# Substitutions in a nanobody modelled against a phage baseplate protein

A lysine, its long side chain ending in a positive charge, projects from a helix beside a β-strand in the site examined here. The target was a phage baseplate protein from Oceanospirillaceae, possibly a single domain of it, and the binder was a 121-residue nanobody (VHH). All structures and binding effects came from prediction, and are best read as plausible estimates rather than measurements.

Target sequence: MIGLSRKTGQLLSGWDYFTELAEDALTTQLGSREKRRDYGSRLPELLSRITGDDVLMLAKVYAAQTFVHPPNNLAHFFKADRILAGRHDTGLWLKISGIWQGKPVQFEVSVYANRP

Starting nanobody: QVQLVESGGGLVQAGGSLRLSCAASGFTISTAVLYWYRQAPGKEREWVAAIYPGIDETRYADSVKGRFTISRDNAKNTVYLQMNSLKPEDTAVYYCNVLVLPPHEPAEFYWGQGTQVTVSA

The predicted pose of the binder on its target:
Amino acid sequence: MIGLSRKTGQLLSGWDYFTELAEDALTTQLGSREKRRDYGSRLPELLSRITGDDVLMLAKVYAAQTFVHPPNNLAHFFKADRILAGRHDTGLWLKISGIWQGKPVQFEVSVYANRP
Amino acid sequence: QVQLVESGGGLVQAGGSLRLSCAASGFTISTAVLYWYRQAPGKEREWVAAIYPGIDETRYADSVKGRFTISRDNAKNTVYLQMNSLKPEDTAVYYCNVLVLPPHEPAEFYWGQGTQVTVSA
Repeated sequence: MIGLSRKTGQLLSGWDYFTELAEDALTTQLGSREKRRDYGSRLPELLSRITGDDVLMLAKVYAAQTFVHPPNNLAHFFKADRILAGRHDTGLWLKISGIWQGKPVQFEVSVYANRP
Repeated sequence: QVQLVESGGGLVQAGGSLRLSCAASGFTISTAVLYWYRQAPGKEREWVAAIYPGIDETRYADSVKGRFTISRDNAKNTVYLQMNSLKPEDTAVYYCNVLVLPPHEPAEFYWGQGTQVTVSA
């Protein structure tokens, strides 16, 4: 898979491009994109209640939801098998393991307050 | 040991119905995320339905929306997929899949072995 980086405008391929797509989907609030209101995740909802009792459980649930959500177009490429979640000073972090195109992989994503 | 055992598959004519069951052991389904997937011959395994523990929200792939219903029975520790108005394109092996959510540990996915559904024209 190949595409342009949203961060740099340079061509990315393979795993690097996938992880950028996954980060974008995980950090984009559902309903926030005018042309794609069904794209994204519910993870940004947790930032307003970051100290809540079930926040880390919900972070894992919402991350898992993102990977099967059809508008995000991630499920064909990646099957998640393990999700960790935690807090840091300005938001949430996720460590996600799974299978990408037959290979075991792992990546991290942070969801920060005031992210668009 | 987490185990998932699917049942209820079989041969059915188009327009018919089946109810799949997934019996879970080694964890409590009431706090887990529960999924159904399917894999047609020669195709990739695809997501079909999910049920989430928080607000008891359900989600469906567009191809099954309005025809399939995912549900759970917490007392029996069992997940169901009610499949109505079946079509030949629904022919696949159906898999139960779970995200187990321990309070202070990583969440992990587990798979069942699958049950065959065949829909004849």

Residues are numbered sequentially along each chain, not by an antibody scheme. The lysine, Lys60, shared the target's helical surface with Met57, Val61, Gln65 and Val68, while the strand ran from Lys79 to Leu84. In the starting model, the binder's CDR1 and CDR2 faced the helices, and CDR3 reached both regions. Each step mutated the best design so far, termed the parent.

## 1. F109E

The F109E variant showed poorer predicted binding. In the parent, CDR3 Phe109 lay against target Ala80 and Asp81 and formed a main-chain hydrogen bond with Asp81. The variant could not be placed reliably on the target. Glutamate retains the backbone groups, so the likelier causes were loss of the ring and a negative charge near Asp81. The parent was kept.

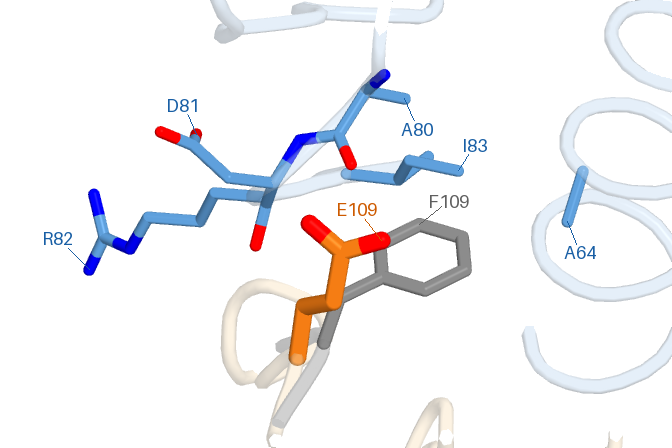
F109E overlaid on the parent's pose near target Ala80, Asp81 and Ile83, with the old side chain gray, the new one orange and target residues blue. Dashes in these pictures mark polar contacts in a single prediction; the text goes by what most predictions agree on, which may be fewer bonds.

## 2. Y35L

The computed effect of Y35L on binding was detrimental, and it was dropped. Tyr35 in CDR1 had rested on target Val68, whereas leucine gave no dependable binding orientation. Leucine is hydrophobic but shorter and branched, and may not have filled the space that the flat ring occupied.

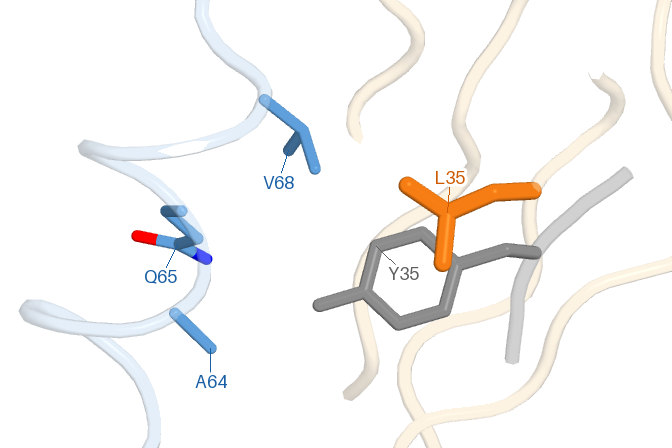
Y35L beside target Ala64, Gln65 and Val68.

## 3. P53F+P106F+F109T

P53F+P106F+F109T was a likely setback for predicted binding and was discarded. Pro53 in CDR2 had only grazed target Val61, Pro106 in CDR3 had leaned on Arg82 and Leu84, and Phe109 had covered Ala80 and Asp81. No well-defined complex emerged. Two rigid prolines and the ring at 109 were replaced together, so no single mutation could be blamed.

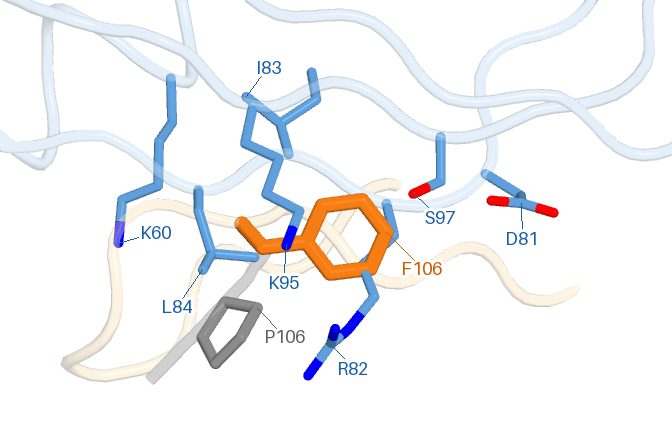
P106F overlaid on the parent's pose near target Arg82, Ile83 and Leu84.

## 4. P103W+A107I+F109L

P103W+A107I+F109L was predicted to be unfavorable for binding. Among these CDR3 residues, Pro103 had no persistent target contact, while Ala107 touched target Lys60 and hydrogen-bonded to Ile83 backbone to backbone. The variant's placement was uncertain. A bulky isoleucine may have crowded Lys60, or leucine may have replaced the Phe109 ring poorly, but the effects were inseparable. None was retained.

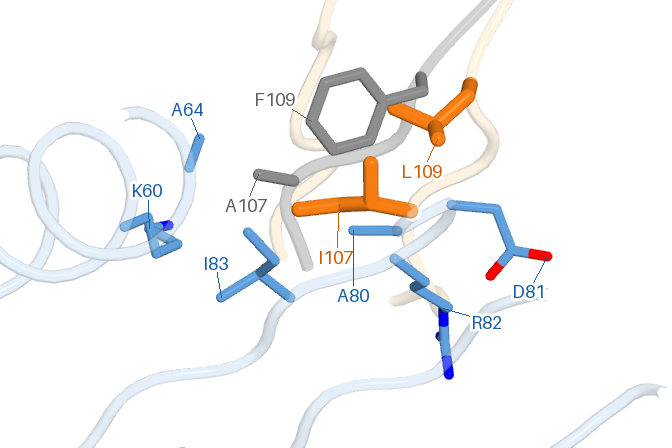
A107I and F109L overlaid on the parent's pose near target Lys60, Asp81 and Ile83.

## 5. I55L

Computationally, the binder carrying I55L bound comparably to the parent, which stayed in place. Neither isoleucine nor leucine at this CDR2 position engaged the target consistently, so exchanging the isomers presumably altered little at the interface.

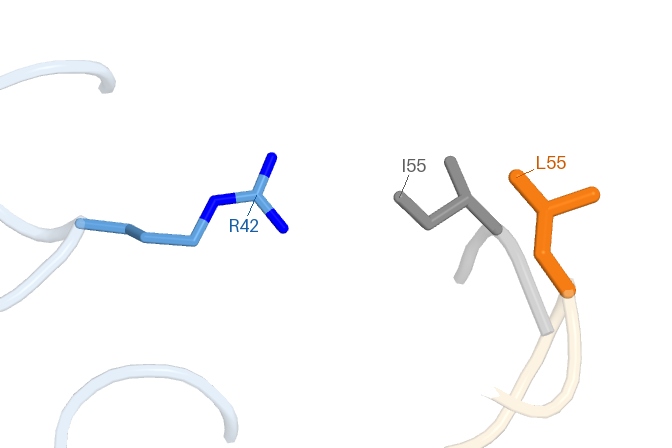
I55L with target Arg42.

## 6. V33R+Y35G+F109T

The V33R+Y35G+F109T variant showed weaker modelled binding and was set aside. Binder Val33 and Tyr35 had met target Val61 and Val68, respectively, and Phe109 had met the strand. The prediction no longer settled on an orientation. Placing a charge against a valine while removing two rings plausibly weakened nonpolar packing in both regions, although the individual costs were unknown.

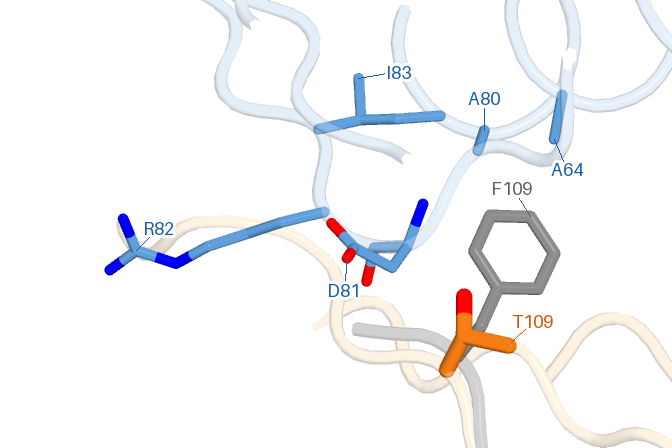
F109T overlaid on the parent's pose near target Ala80, Asp81 and Ile83.

## 7. F109V

The predicted effect of F109V on binding was adverse, and the parent was kept. The phenylalanine's contacts with target Ala80 and Asp81 gave way to a poorly defined complex. Because valine is nonpolar and uncharged, the result suggested that charge alone had not explained step 1, and that side-chain size or shape mattered.

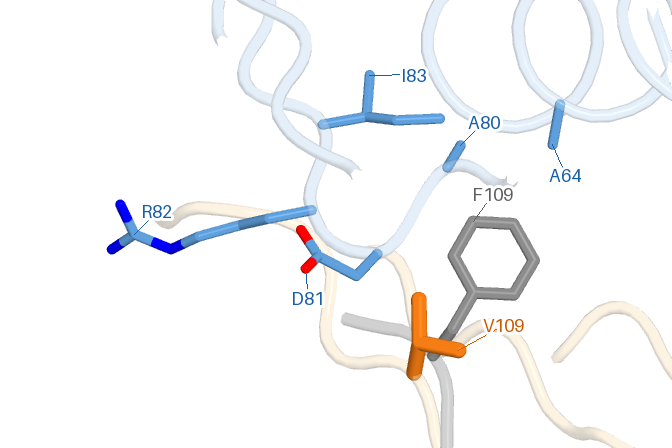
F109V overlaid on the parent's pose near target Ala64, Ala80 and Asp81.

## 8. V33I

V33I was likely a step backward, as judged by prediction, and was not adopted. CDR1 Val33 had sat against target Val61, but the isoleucine variant could not be positioned with confidence. Sensitivity to one added carbon suggested a close fit against the helix.

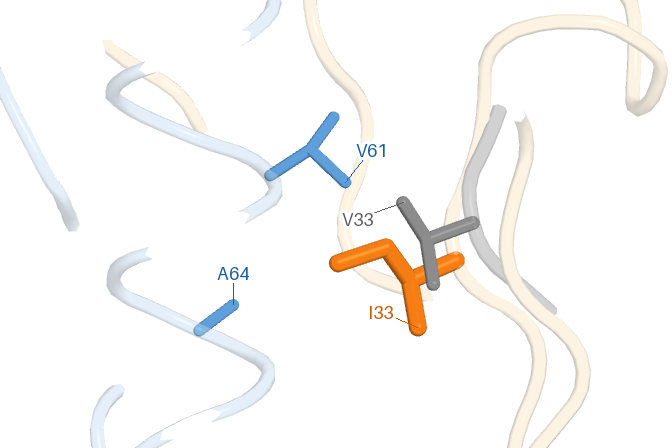
V33I beside target Val61 and Ala64.

## 9. A107S

A107S was computed to be favorable for binding. Serine preserved the alanine's contact with target Lys60 and its main-chain bond to Ile83, and added a hydrogen bond to Lys60. Binder Phe109 also gained contact with Ile83. A hydroxyl supplies a polar partner with little extra bulk, which probably suited the space beside the lysine. This variant became the parent.

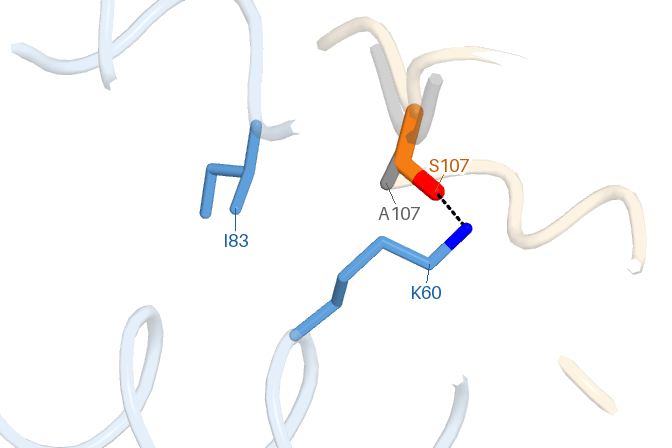
A107S with target Lys60 and Ile83.

## 10. G54I

Computationally, the binder carrying G54I bound far less favorably than the new parent, which was retained. CDR2 Gly54 had made no lasting target contact, and the variant lacked a reliable placement, so the contacts did not explain the loss. Glycine permits backbone angles that isoleucine disfavors, and the loop in this sequence may have needed them.

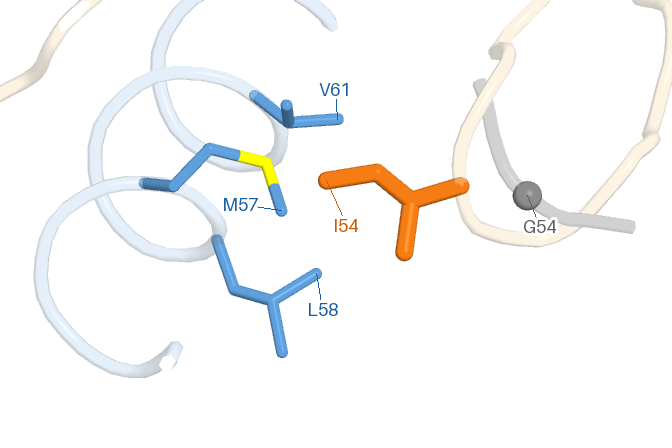
G54I overlaid on the parent's pose near target Met57, Leu58 and Val61.

## 11. F109I

The F109I variant showed much poorer predicted binding and was discarded. Phe109 now spanned target Ala80, Asp81 and Ile83, whereas isoleucine yielded no convincing complex. Even a sizeable aliphatic side chain apparently could not stand in for the broad, flat ring.

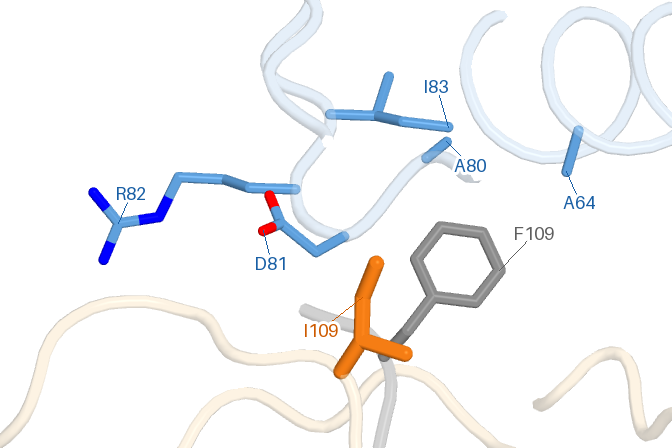
F109I overlaid on the parent's pose near target Ala80, Asp81 and Ile83.

## 12. Y52N

The modelled effect of Y52N on binding was strongly detrimental, and the parent stood. Tyr52 in CDR2 had lain across target Val61 and Gln65; with asparagine, the binder's position was unresolved. A short polar amide probably offered too little surface to cover this stretch of helix.

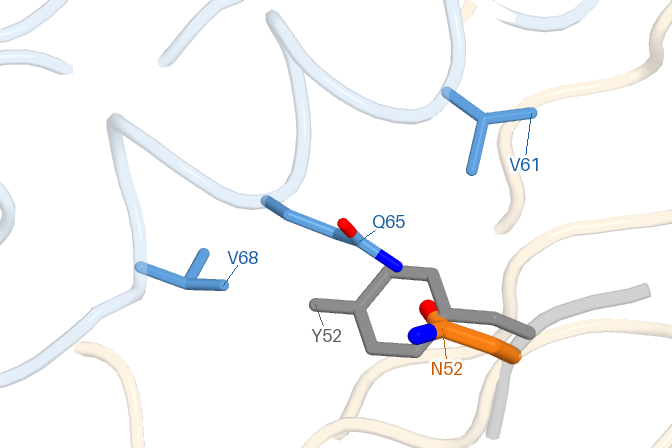
Y52N beside target Val61, Gln65 and Val68.

## 13. V33P+R59S+E108L

V33P+R59S+E108L was predicted to be a major setback and was not carried forward. Val33 had contacted target Val61, CDR2 Arg59 had merely brushed Gln65 and His69, and CDR3 Glu108 had lain along Arg82 in a salt bridge. No trustworthy arrangement was obtained. Leucine cannot form that charge pair, but proline could also have distorted CDR1, and the cause was not isolated.

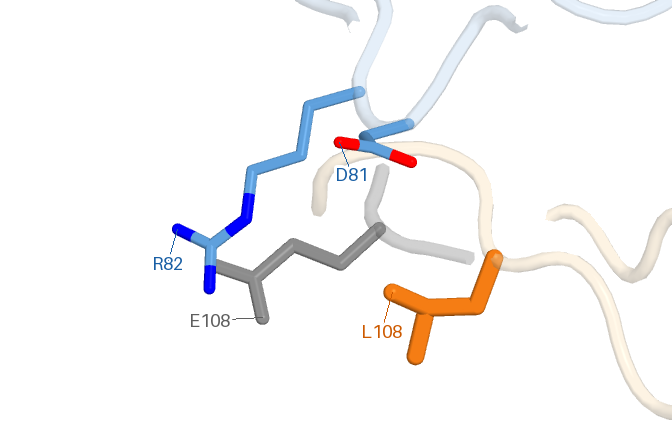
E108L with target Asp81 and Arg82.

## 14. F109V

F109V, now on the Ser107 parent, was computed to be highly unfavorable for binding and was again dropped. The ring's contacts with target Ala80, Asp81 and Ile83 were replaced by an uncertain placement. Ser107 thus did not appear to compensate for a smaller side chain at 109.

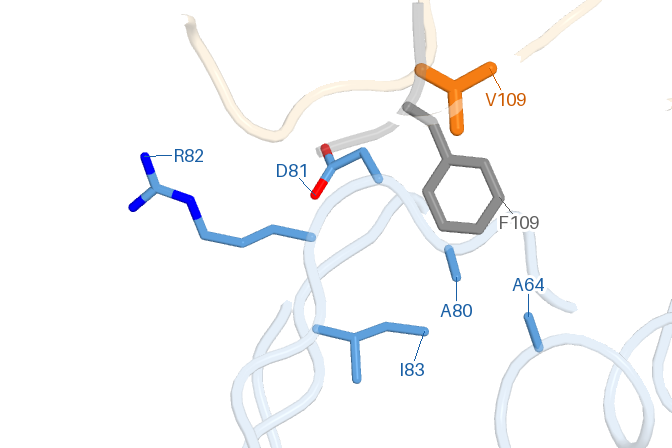
F109V overlaid on the parent's pose near target Ala80, Asp81 and Ile83.

## 15. P53S

Computationally, the binder carrying P53S bound more favorably than the parent and replaced it. Pro53 in CDR2 had by now settled against target Val61, whereas serine made no sustained target contact. The contacts therefore did not account for the gain. Releasing proline's backbone constraint may have let the loop sit more comfortably.

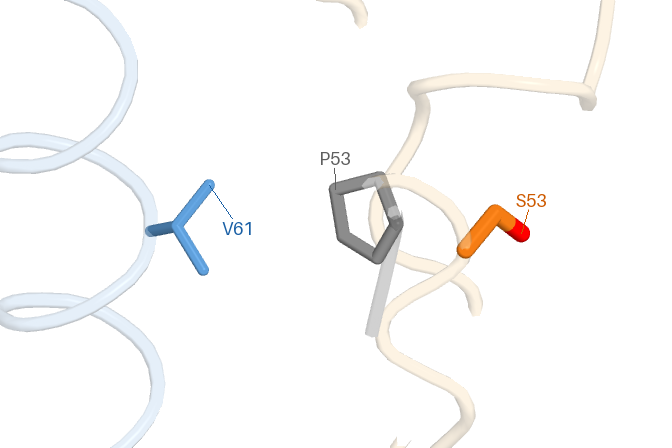
P53S beside target Val61.

## 16. G54I+D56G+P106V

The G54I+D56G+P106V variant showed much better predicted binding and was adopted. Unlike the glycine it replaced, Ile54 reached target Met57, and the neighboring binder Ile55 gained contact with Tyr62. Position 56 stayed clear of steady contact. In CDR3, Pro106 had come to touch Arg82 only lightly, whereas Val106 nestled against both Arg82 and Leu84.

Nonpolar packing thus grew on helix and strand alike, although no mutation could be credited alone. G54I by itself had been strongly unfavorable in the step 10 prediction. Ser53, Gly56 or both may have supplied the flexibility needed to accommodate it.

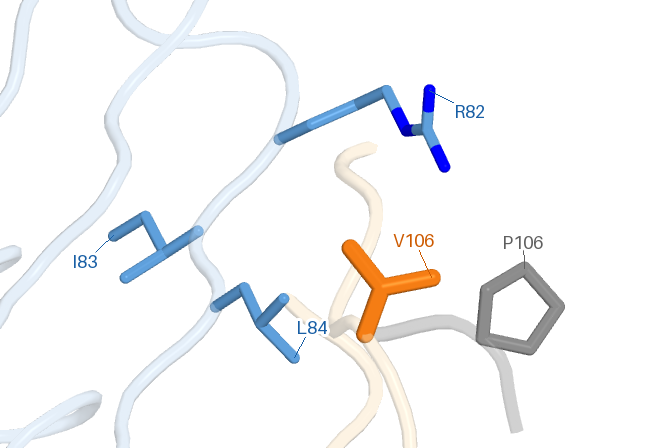
P106V with target Arg82, Ile83 and Leu84.

## The resulting design

The best design overall carried P53S+G54I+D56G+P106V+A107S. Its interface was modelled with confidence, and its predicted binding far exceeded that of the starting nanobody.

Final sequence: QVQLVESGGGLVQAGGSLRLSCAASGFTISTAVLYWYRQAPGKEREWVAAIYSIIGETRYADSVKGRFTISRDNAKNTVYLQMNSLKPEDTAVYYCNVLVLPPHEVSEFYWGQGTQVTVSA

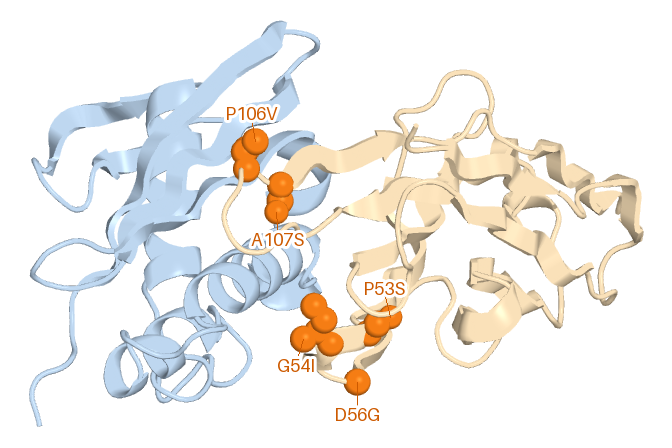
The final complex, with the target pale blue, the binder pale orange and side chains that differ from the start as orange spheres.

## What the predictions favored

Along the target strand, the predictions favored a CDR3 bonded through its backbone to Asp81 and Ile83. They favored phenylalanine at binder position 109, against Ala80, Asp81 and Ile83, and a small hydroxyl-bearing residue at 107, beside Lys60. Binder Val106 covered Arg82 and Leu84, although it was tested only in combination.

On the helices, they favored compact Val33 against target Val61, and tyrosines at 35 and 52 against Val68 and Gln65. Serine was preferred to proline at 53. Binder Ile54 and Ile55 extended the nonpolar surface to Met57 and Tyr62.

The final model also paired binder Glu57 and Glu108 with target Arg42 and Arg82, respectively. Binder Trp47 met Val68 and Pro70, Leu101 met Met57, Lys60 and Val61, and Tyr37, Asn97 and Trp111 gathered around Lys79. None of these binder residues was mutated individually.

The predictions argued against acidic or aliphatic replacements for Phe109, smaller nonaromatic residues at 35 or 52, extra bulk at 33, and isoleucine at 54 without accompanying changes.